# Shaping a Nanobody Interface with Ribosomal Protein uL29

The target is uL29, a protein of the large ribosomal subunit, from Chloroflexota. The site lies on its helices, where phenylalanines and aliphatic side chains sit among arginines and glutamates.

Target sequence: MRAKEVREMSLEKAEETLEDAREAFFKLRFQFATGQLPDTSKLRTARREIARIATVVREMERAQEVSK

Starting nanobody (VHH): DVQLVESGGGLVQAGGSLRVSCAASGRTSGIYIMGWFRQAPGKEREFVAAISVRSGRTYYADSVKGRFTISRDSAKNTVYLQMNSLKPEDTAVYYCAADEQIIDYYRGEVTTTIYWGQGTQVTVSS

The two are predicted to dock like this:
Amino acid sequence: MRAKEVREMSLEKAEETLEDAREAFFKLRFQFATGQLPDTSKLRTARREIARIATVVREMERAQEVSK
Amino acid sequence: DVQLVESGGGLVQAGGSLRVSCAASGRTSGIYIMGWFRQAPGKEREFVAAISVRSGRTYYADSVKGRFTISRDSAKNTVYLQMNSLKPEDTAVYYCAADEQIIDYYRGEVTTTIYWGQGTQVTVSS
């Protein structure tokens, strides 16, 4: 998911999207830990996805704090 | 570091109930998910249940859905696993786990660590 798509969301939806990405990463890490993840490149992809979404959510949170 | 202390394991008859708990202490601010795994003799450690610290979303292995309930006391950083309708195949060492995800939004990086408890034995007799 691209940062532009996240910025077009409400803060609530963007936070849900981040939660979904963190959950997906959690599932992959447990698959890896149990020897059940054949494609470990998925770990890097999922990690970068979290970082991208989290940066945008943080920007949106800070913008909301300033407007108050 | 995060420390996990399990309690509540024991011996119970099939069809019975048991509640195990796991208290997290130390640097817990980065913990995203807490949950339970189990390992029966001669088998690999398997996922049982987890709860998101932020959202409260719960996740269950198919083998325990409808019988086990995970919950969290946010004031105490403690998770509970209520195990009902226990079967002999639920016999295992139950491990608490905490998944730390630390996001560095300046560098665009995520650091992860899984912490494990020492385990508590649950034995279900027929």

Numbering is sequential along each chain, and all changes are in the binder's three recognition loops, CDR1 to CDR3. Structures and outcomes alike come from computational prediction, not from measurement. Each mutant is built on and compared with the baseline, the best design so far, and its changes carry forward only where stated.

## 1. Ser55Met and Glu109Asp

Ser55 in CDR2 has no steady contact, while Glu109 in CDR3 grazes target Ala51. The predicted effect is neutral. Met55 rests against target Glu16 and Glu19, and Asp109 forms a salt bridge with target Arg47. Binder Tyr32 and Val110 lose hydrogen bonds, however, which may cancel these gains.

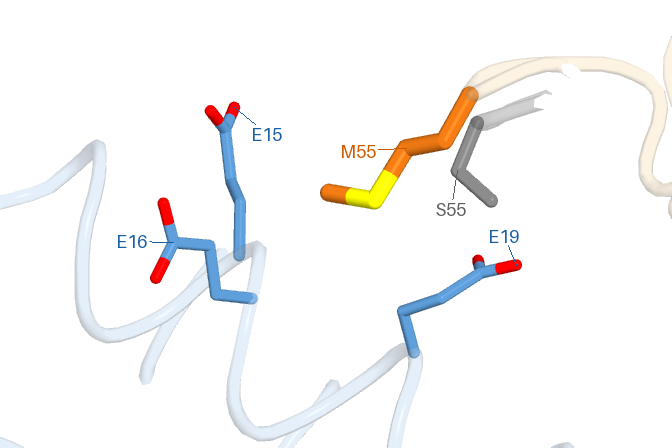
Ser55Met, with the old side chain gray, the new one orange, and target Glu15, Glu16 and Glu19 blue. These views use one predicted model apiece and draw its polar contacts as dashes; the discussion ignores those that don't recur across predictions.

## 2. Arg54Ser and Thr112Ala

Arg54 in CDR2 lies near the like-charged target Arg22, and Thr112 in CDR3 touches target Phe25 and Arg29. The modelled interaction gets stronger, and both changes enter the baseline. Ser54 hydrogen-bonds to target Glu19, while Ala112 keeps the threonine's partners. Relief of charge repulsion is a plausible cause, although neither change is tested alone.

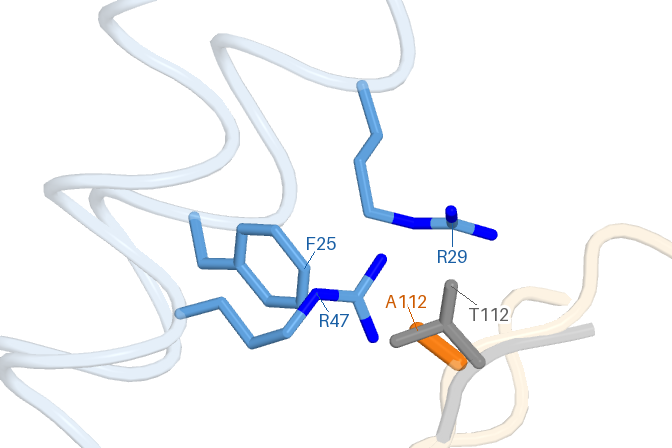
Thr112Ala beside target Phe25, Arg29 and Arg47.

## 3. Tyr32Arg and Gly108Ile

Tyr32 in CDR1 hydrogen-bonds to target Glu19 and Glu23 and lies against target Arg22; Gly108 in CDR3 brushes target Ala51 and Thr55. Predicted strength is essentially unchanged. Arg32 loses the hydrogen bonds and brings positive charge against target Arg22, while Ile108 meets target Ala51. Added packing, here and elsewhere, may offset the polar losses.

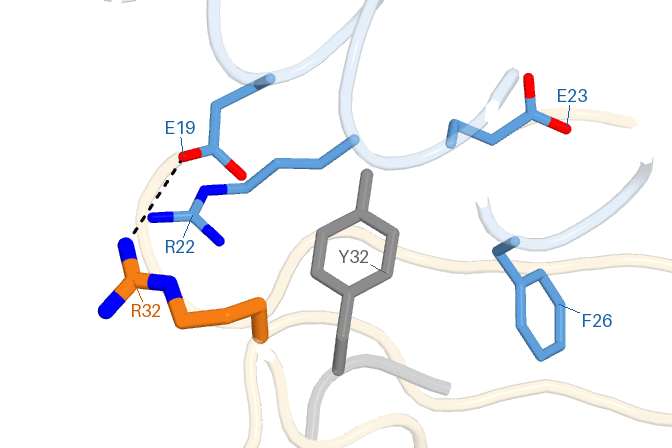
Tyr32Arg with target Glu19, Arg22, Glu23 and Phe26.

## 4. Ile33Phe and Ala112Gln

Ile33 in CDR1 contacts target Phe26 and Phe30, and Ala112 contacts target Phe25 and Arg29. Enlarging both weakens the modelled interaction. Phe33 now touches target Arg22, Glu23 and Phe26, while Gln112 keeps the alanine's neighbors. Binder Tyr32 loses its hydrogen bonds to target Glu19, and binder Asp99 its salt bridge to target Arg29, suggesting that the bulk displaces nearby polar groups.

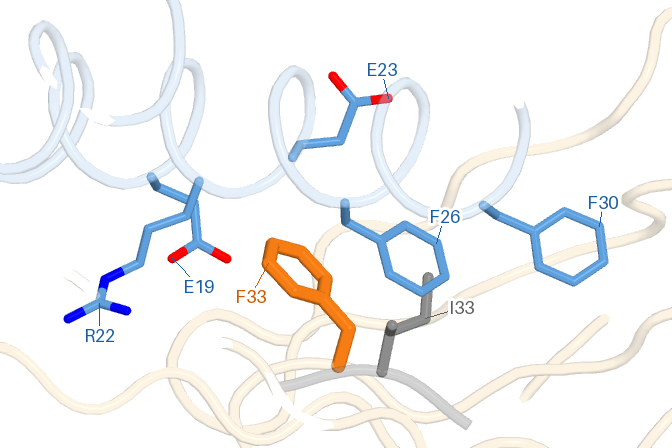
Ile33Phe among target Glu19, Arg22, Glu23, Phe26 and Phe30.

## 5. Gln101Glu and Thr113Glu

In CDR3, Gln101 holds target Arg22 through side-chain and backbone hydrogen bonds, whereas Thr113 only skims target Arg29. The predicted effect is negative. Glu101 trades that network for a salt bridge, Glu113 remains marginal, and binder Tyr32 loses its hydrogen bonds to target Glu19. Complementary charge may be a poor substitute for well-placed hydrogen bonds.

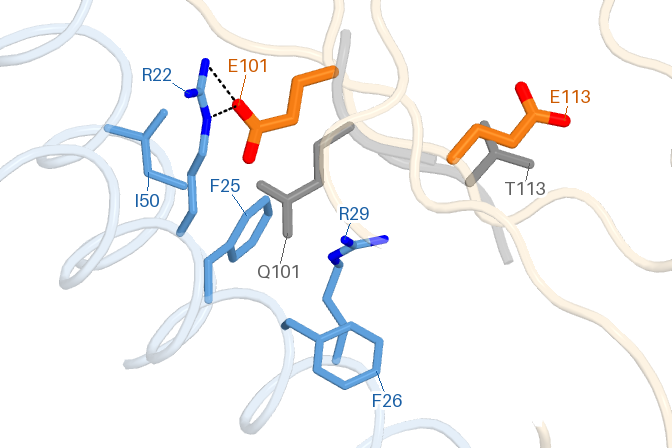
Gln101Glu and Thr113Glu with target Arg22, Phe25, Phe26, Arg29 and Ile50.

## 6. Ile114Tyr

Ile114 in CDR3 sits against target Arg29 and Phe30. With tyrosine, the modelled interaction gets weaker. The new residue touches target Arg29 and Ala33 and hydrogen-bonds to the backbone of target Phe30, but no longer packs against it. A rigid ring may fit here less well than an aliphatic chain.

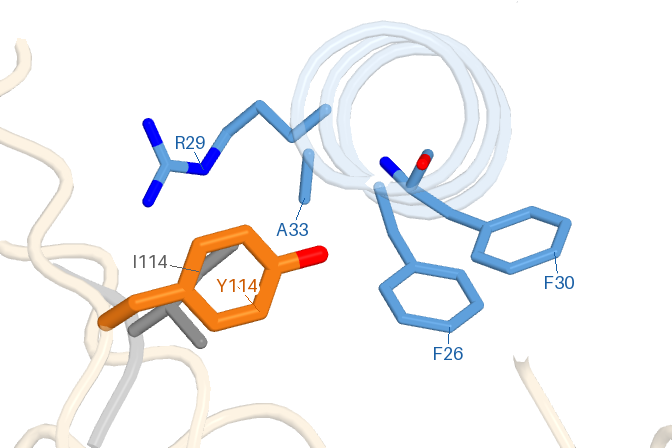
Ile114Tyr near target Phe26, Arg29, Phe30 and Ala33.

## 7. Tyr32Gly and Ala112Leu

Tyr32 spans target Glu19, Arg22 and Glu23, while Ala112 faces target Phe25 and Arg29. The predicted effect is strongly negative. The mutant cannot be placed reliably, so its contacts are unknown. Removing the tyrosine's ring and hydroxyl, crowding position 112, or both could be responsible.

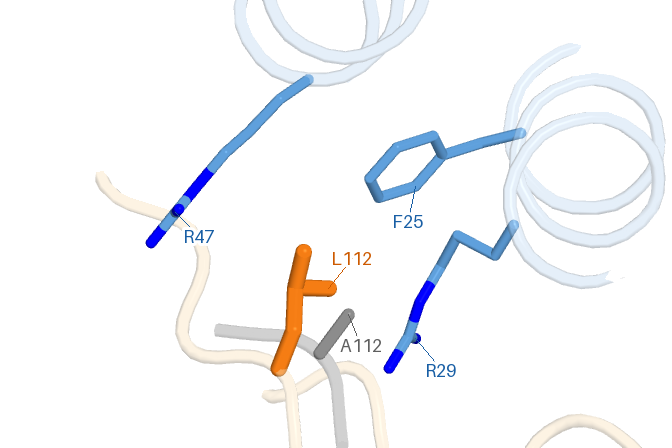
Ala112Leu with target Phe25, Arg29 and Arg47.

## 8. Ile114Trp

Tryptophan replaces the isoleucine that touches target Arg29 and Phe30. A weaker modelled interaction results, even though Trp114 keeps both partners and adds target Phe26 and Ala33. The contacts do not explain the loss, but together with the tyrosine result it suggests that large aromatics fit poorly here.

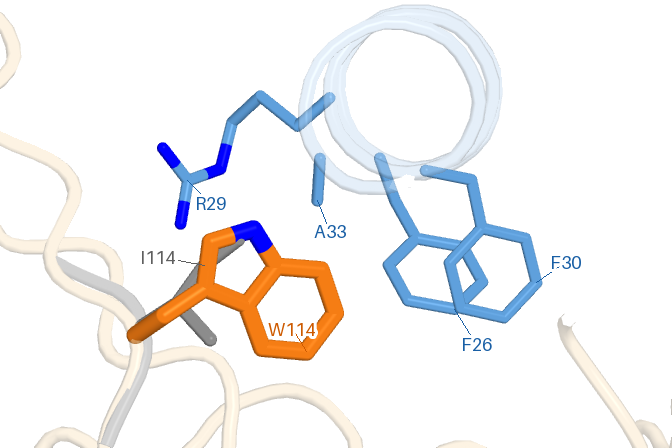
Ile114Trp beside target Phe26, Arg29, Phe30 and Ala33.

## 9. Thr113Pro

Thr113 makes only glancing contact with target Arg29. Proline has a negative predicted effect, and no dependable binding geometry emerges. Because proline restricts the backbone and lacks an amide hydrogen, it may distort this stretch of CDR3.

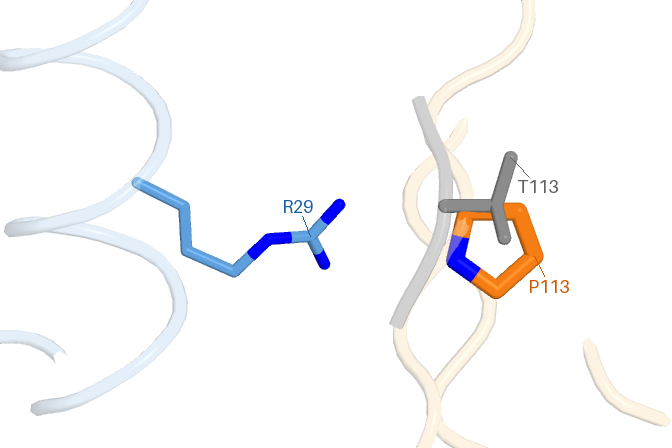
Thr113Pro next to target Arg29.

## 10. Gln101Asp and Val110Asp

Gln101 hydrogen-bonds to target Arg22, and Val110 in CDR3 lies on target Arg47, Ile50 and Ala51. The modelled interaction weakens, and the binder's placement becomes uncertain. Aspartate may be too short to replace the glutamine, and its charge is probably costly on the valine's largely nonpolar patch.

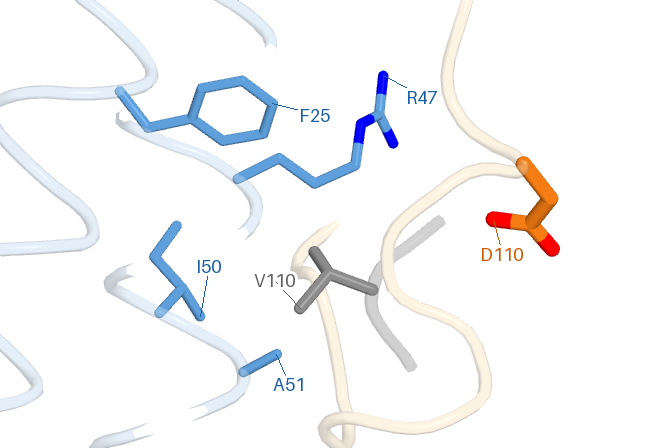
Val110Asp, overlaid on the baseline's pose, with target Phe25, Arg47, Ile50 and Ala51.

## 11. Ile33Ala

Ile33 touches target Phe26 and Phe30. Trimming it strengthens the modelled interaction, so the change is kept. Ala33 still contacts target Phe26, which binder Ala50 now reaches too. A small side chain likely lets that ring settle more closely against the nanobody.

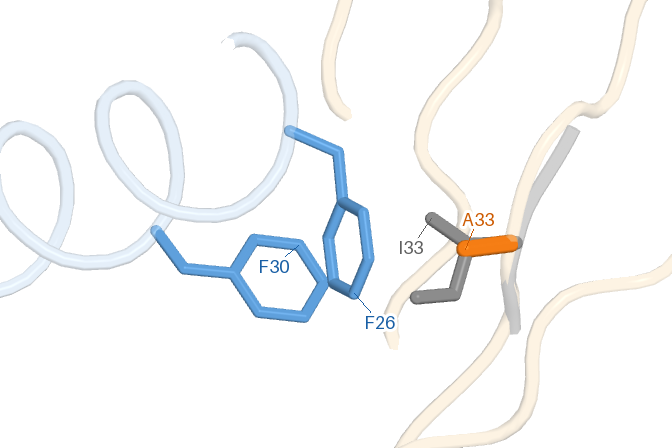
Ile33Ala facing target Phe26 and Phe30.

## 12. Ala112Phe

Phenylalanine replaces the alanine beside target Phe25 and Arg29. The predicted effect is negative. Phe112 retains those partners and extends to target Arg47, but accommodating its ring probably costs more than the added contact returns.

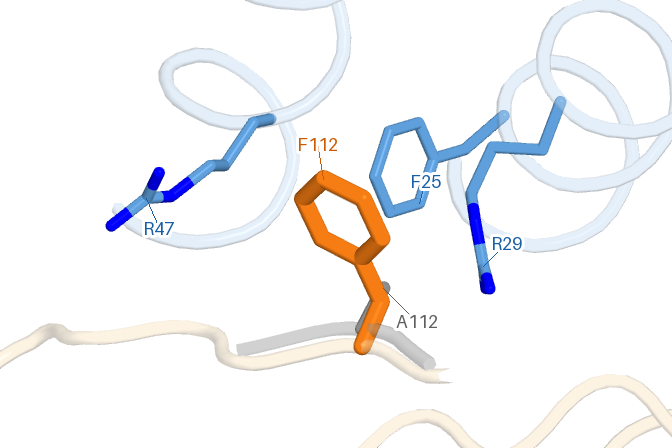
Ala112Phe among target Phe25, Arg29 and Arg47.

## 13. Ala112Pro

The same alanine, against target Phe25 and Arg29, becomes proline. The modelled interaction holds about level. Pro112 touches the same target residues as Phe112, including Arg47, which suggests that compactness is what makes it tolerable.

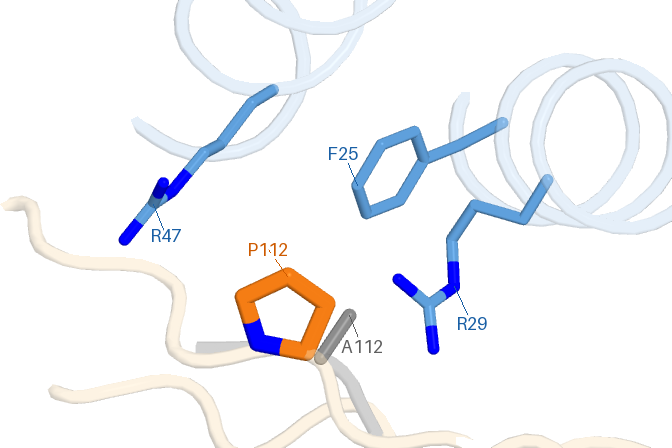
Ala112Pro near target Phe25, Arg29 and Arg47.

## 14. Tyr106Asp

Tyr106 in CDR3 has no consistent partner on the target. The predicted effect of aspartate is positive, and it joins the baseline. Asp106 forms salt bridges with target Arg58 and Arg62. The charge likely helps because it pairs with these arginines without sacrificing an existing contact.

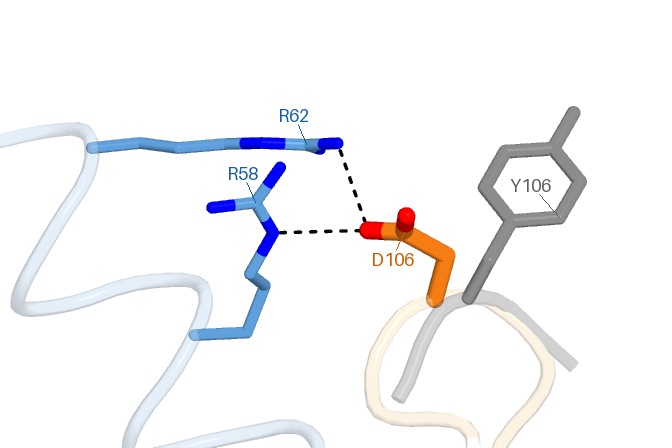
Tyr106Asp with target Arg58 and Arg62.

## 15. Ile103Gln and Tyr105Met

Within CDR3, Ile103 contacts target Arg22 and Ile50, and Tyr105 covers target Leu18, Ala54 and Arg58. The modelled interaction gets much weaker. Gln103 hydrogen-bonds to target Arg22 but gives up the isoleucine's packing, and Met105 exchanges target Arg58 for Val57. Binder Val110 regains a backbone hydrogen bond but leaves target Ala51. Eroded hydrophobic packing is the likely cause, though the changes cannot be separated.

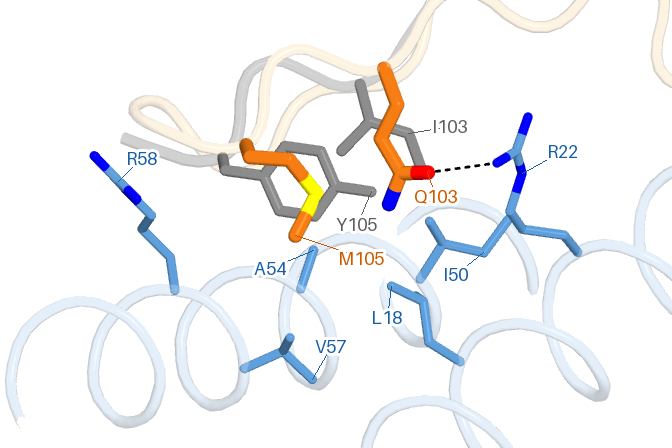
Ile103Gln and Tyr105Met with target Leu18, Arg22, Ile50, Ala54, Val57 and Arg58.

## 16. Gly30Tyr and Ile114Met

Gly30 in CDR1 makes no lasting contact, while Ile114 rests on target Arg29 and Phe30. The pair gives a stronger modelled interaction and is carried forward. Tyr30 finds no steady partner, Met114 keeps the isoleucine's contacts, and binder framework Phe37 reaches target Ala33. Flexible methionine may fit better, or tyrosine may stiffen CDR1; the contacts do not settle which.

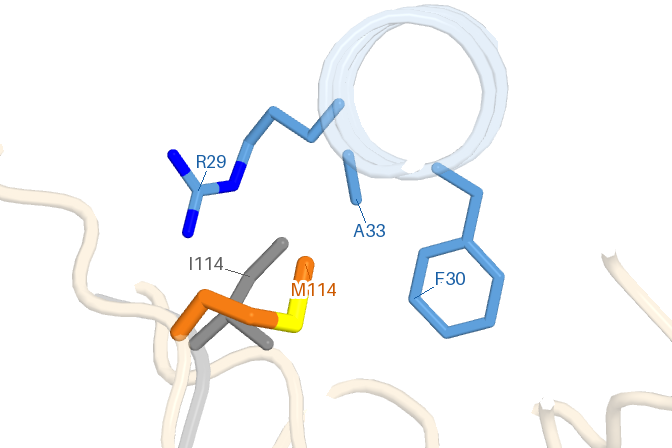
Ile114Met beside target Arg29, Phe30 and Ala33.

## 17. Val110Ile and Ala112Phe

Val110 touches target Arg47, Ile50 and Ala51, and Ala112 touches target Phe25 and Arg29. The predicted effect is sharply negative. Ile110 loses target Arg47, which Phe112 now contacts. Phe112 alone is unfavorable on an earlier baseline, and enlarging its neighbor may compound the crowding.

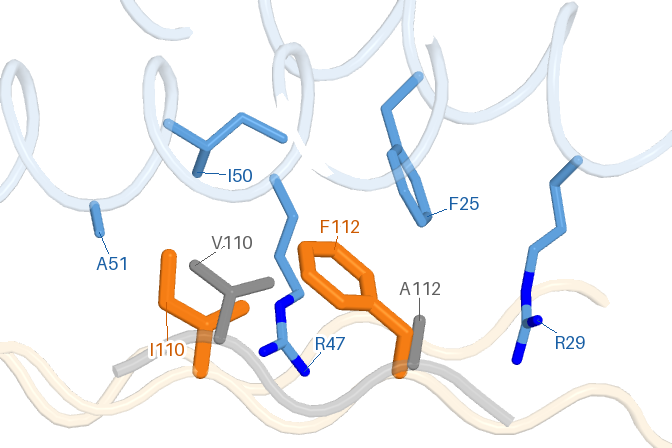
Val110Ile and Ala112Phe with target Phe25, Arg29, Arg47, Ile50 and Ala51.

## What the predictions favor

The best design is mutant 16, whose modelled interaction is far stronger than the starting nanobody's and whose interface is confidently predicted. It carries Gly30Tyr, Ile33Ala, Arg54Ser, Tyr106Asp, Thr112Ala and Ile114Met.

Final sequence: DVQLVESGGGLVQAGGSLRVSCAASGRTSYIYAMGWFRQAPGKEREFVAAISVSSGRTYYADSVKGRFTISRDSAKNTVYLQMNSLKPEDTAVYYCAADEQIIDYDRGEVTATMYWGQGTQVTVSS

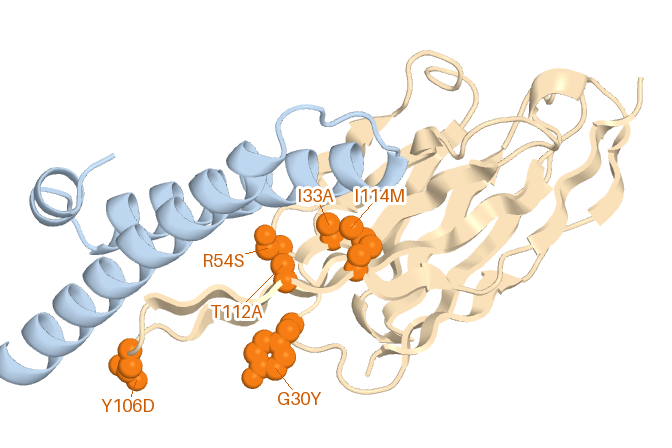
The final complex, with the target pale blue, the binder pale orange, and side chains that differ from the start as orange spheres.

The predictions favor snug hydrophobic packing. A small residue at binder position 33, together with Ala50 and framework Phe37 and Phe47, accommodates target Phe26 and Phe30. Binder Ile103, Tyr105 and Val110 cover the patch around target Ile50 and Ala54. Position 112 suits a compact side chain, and position 114 a nonaromatic hydrophobic one.

Around this packing, the models favor hydrogen bonds from binder Tyr32 and Ser54 to target Glu19, and from binder Gln101 to target Arg22. Salt bridges join binder Arg57 to target Glu23, binder Asp99 to target Arg29, and binder Asp106 to target Arg58 and Arg62.

Single changes argue against aromatics at 112 or 114 and proline at 113. Paired changes argue, less conclusively, against glycine at 32, extra bulk at 33, positive charge at 54, acids at 101 or 110, and disturbing the packing at 103 and 105.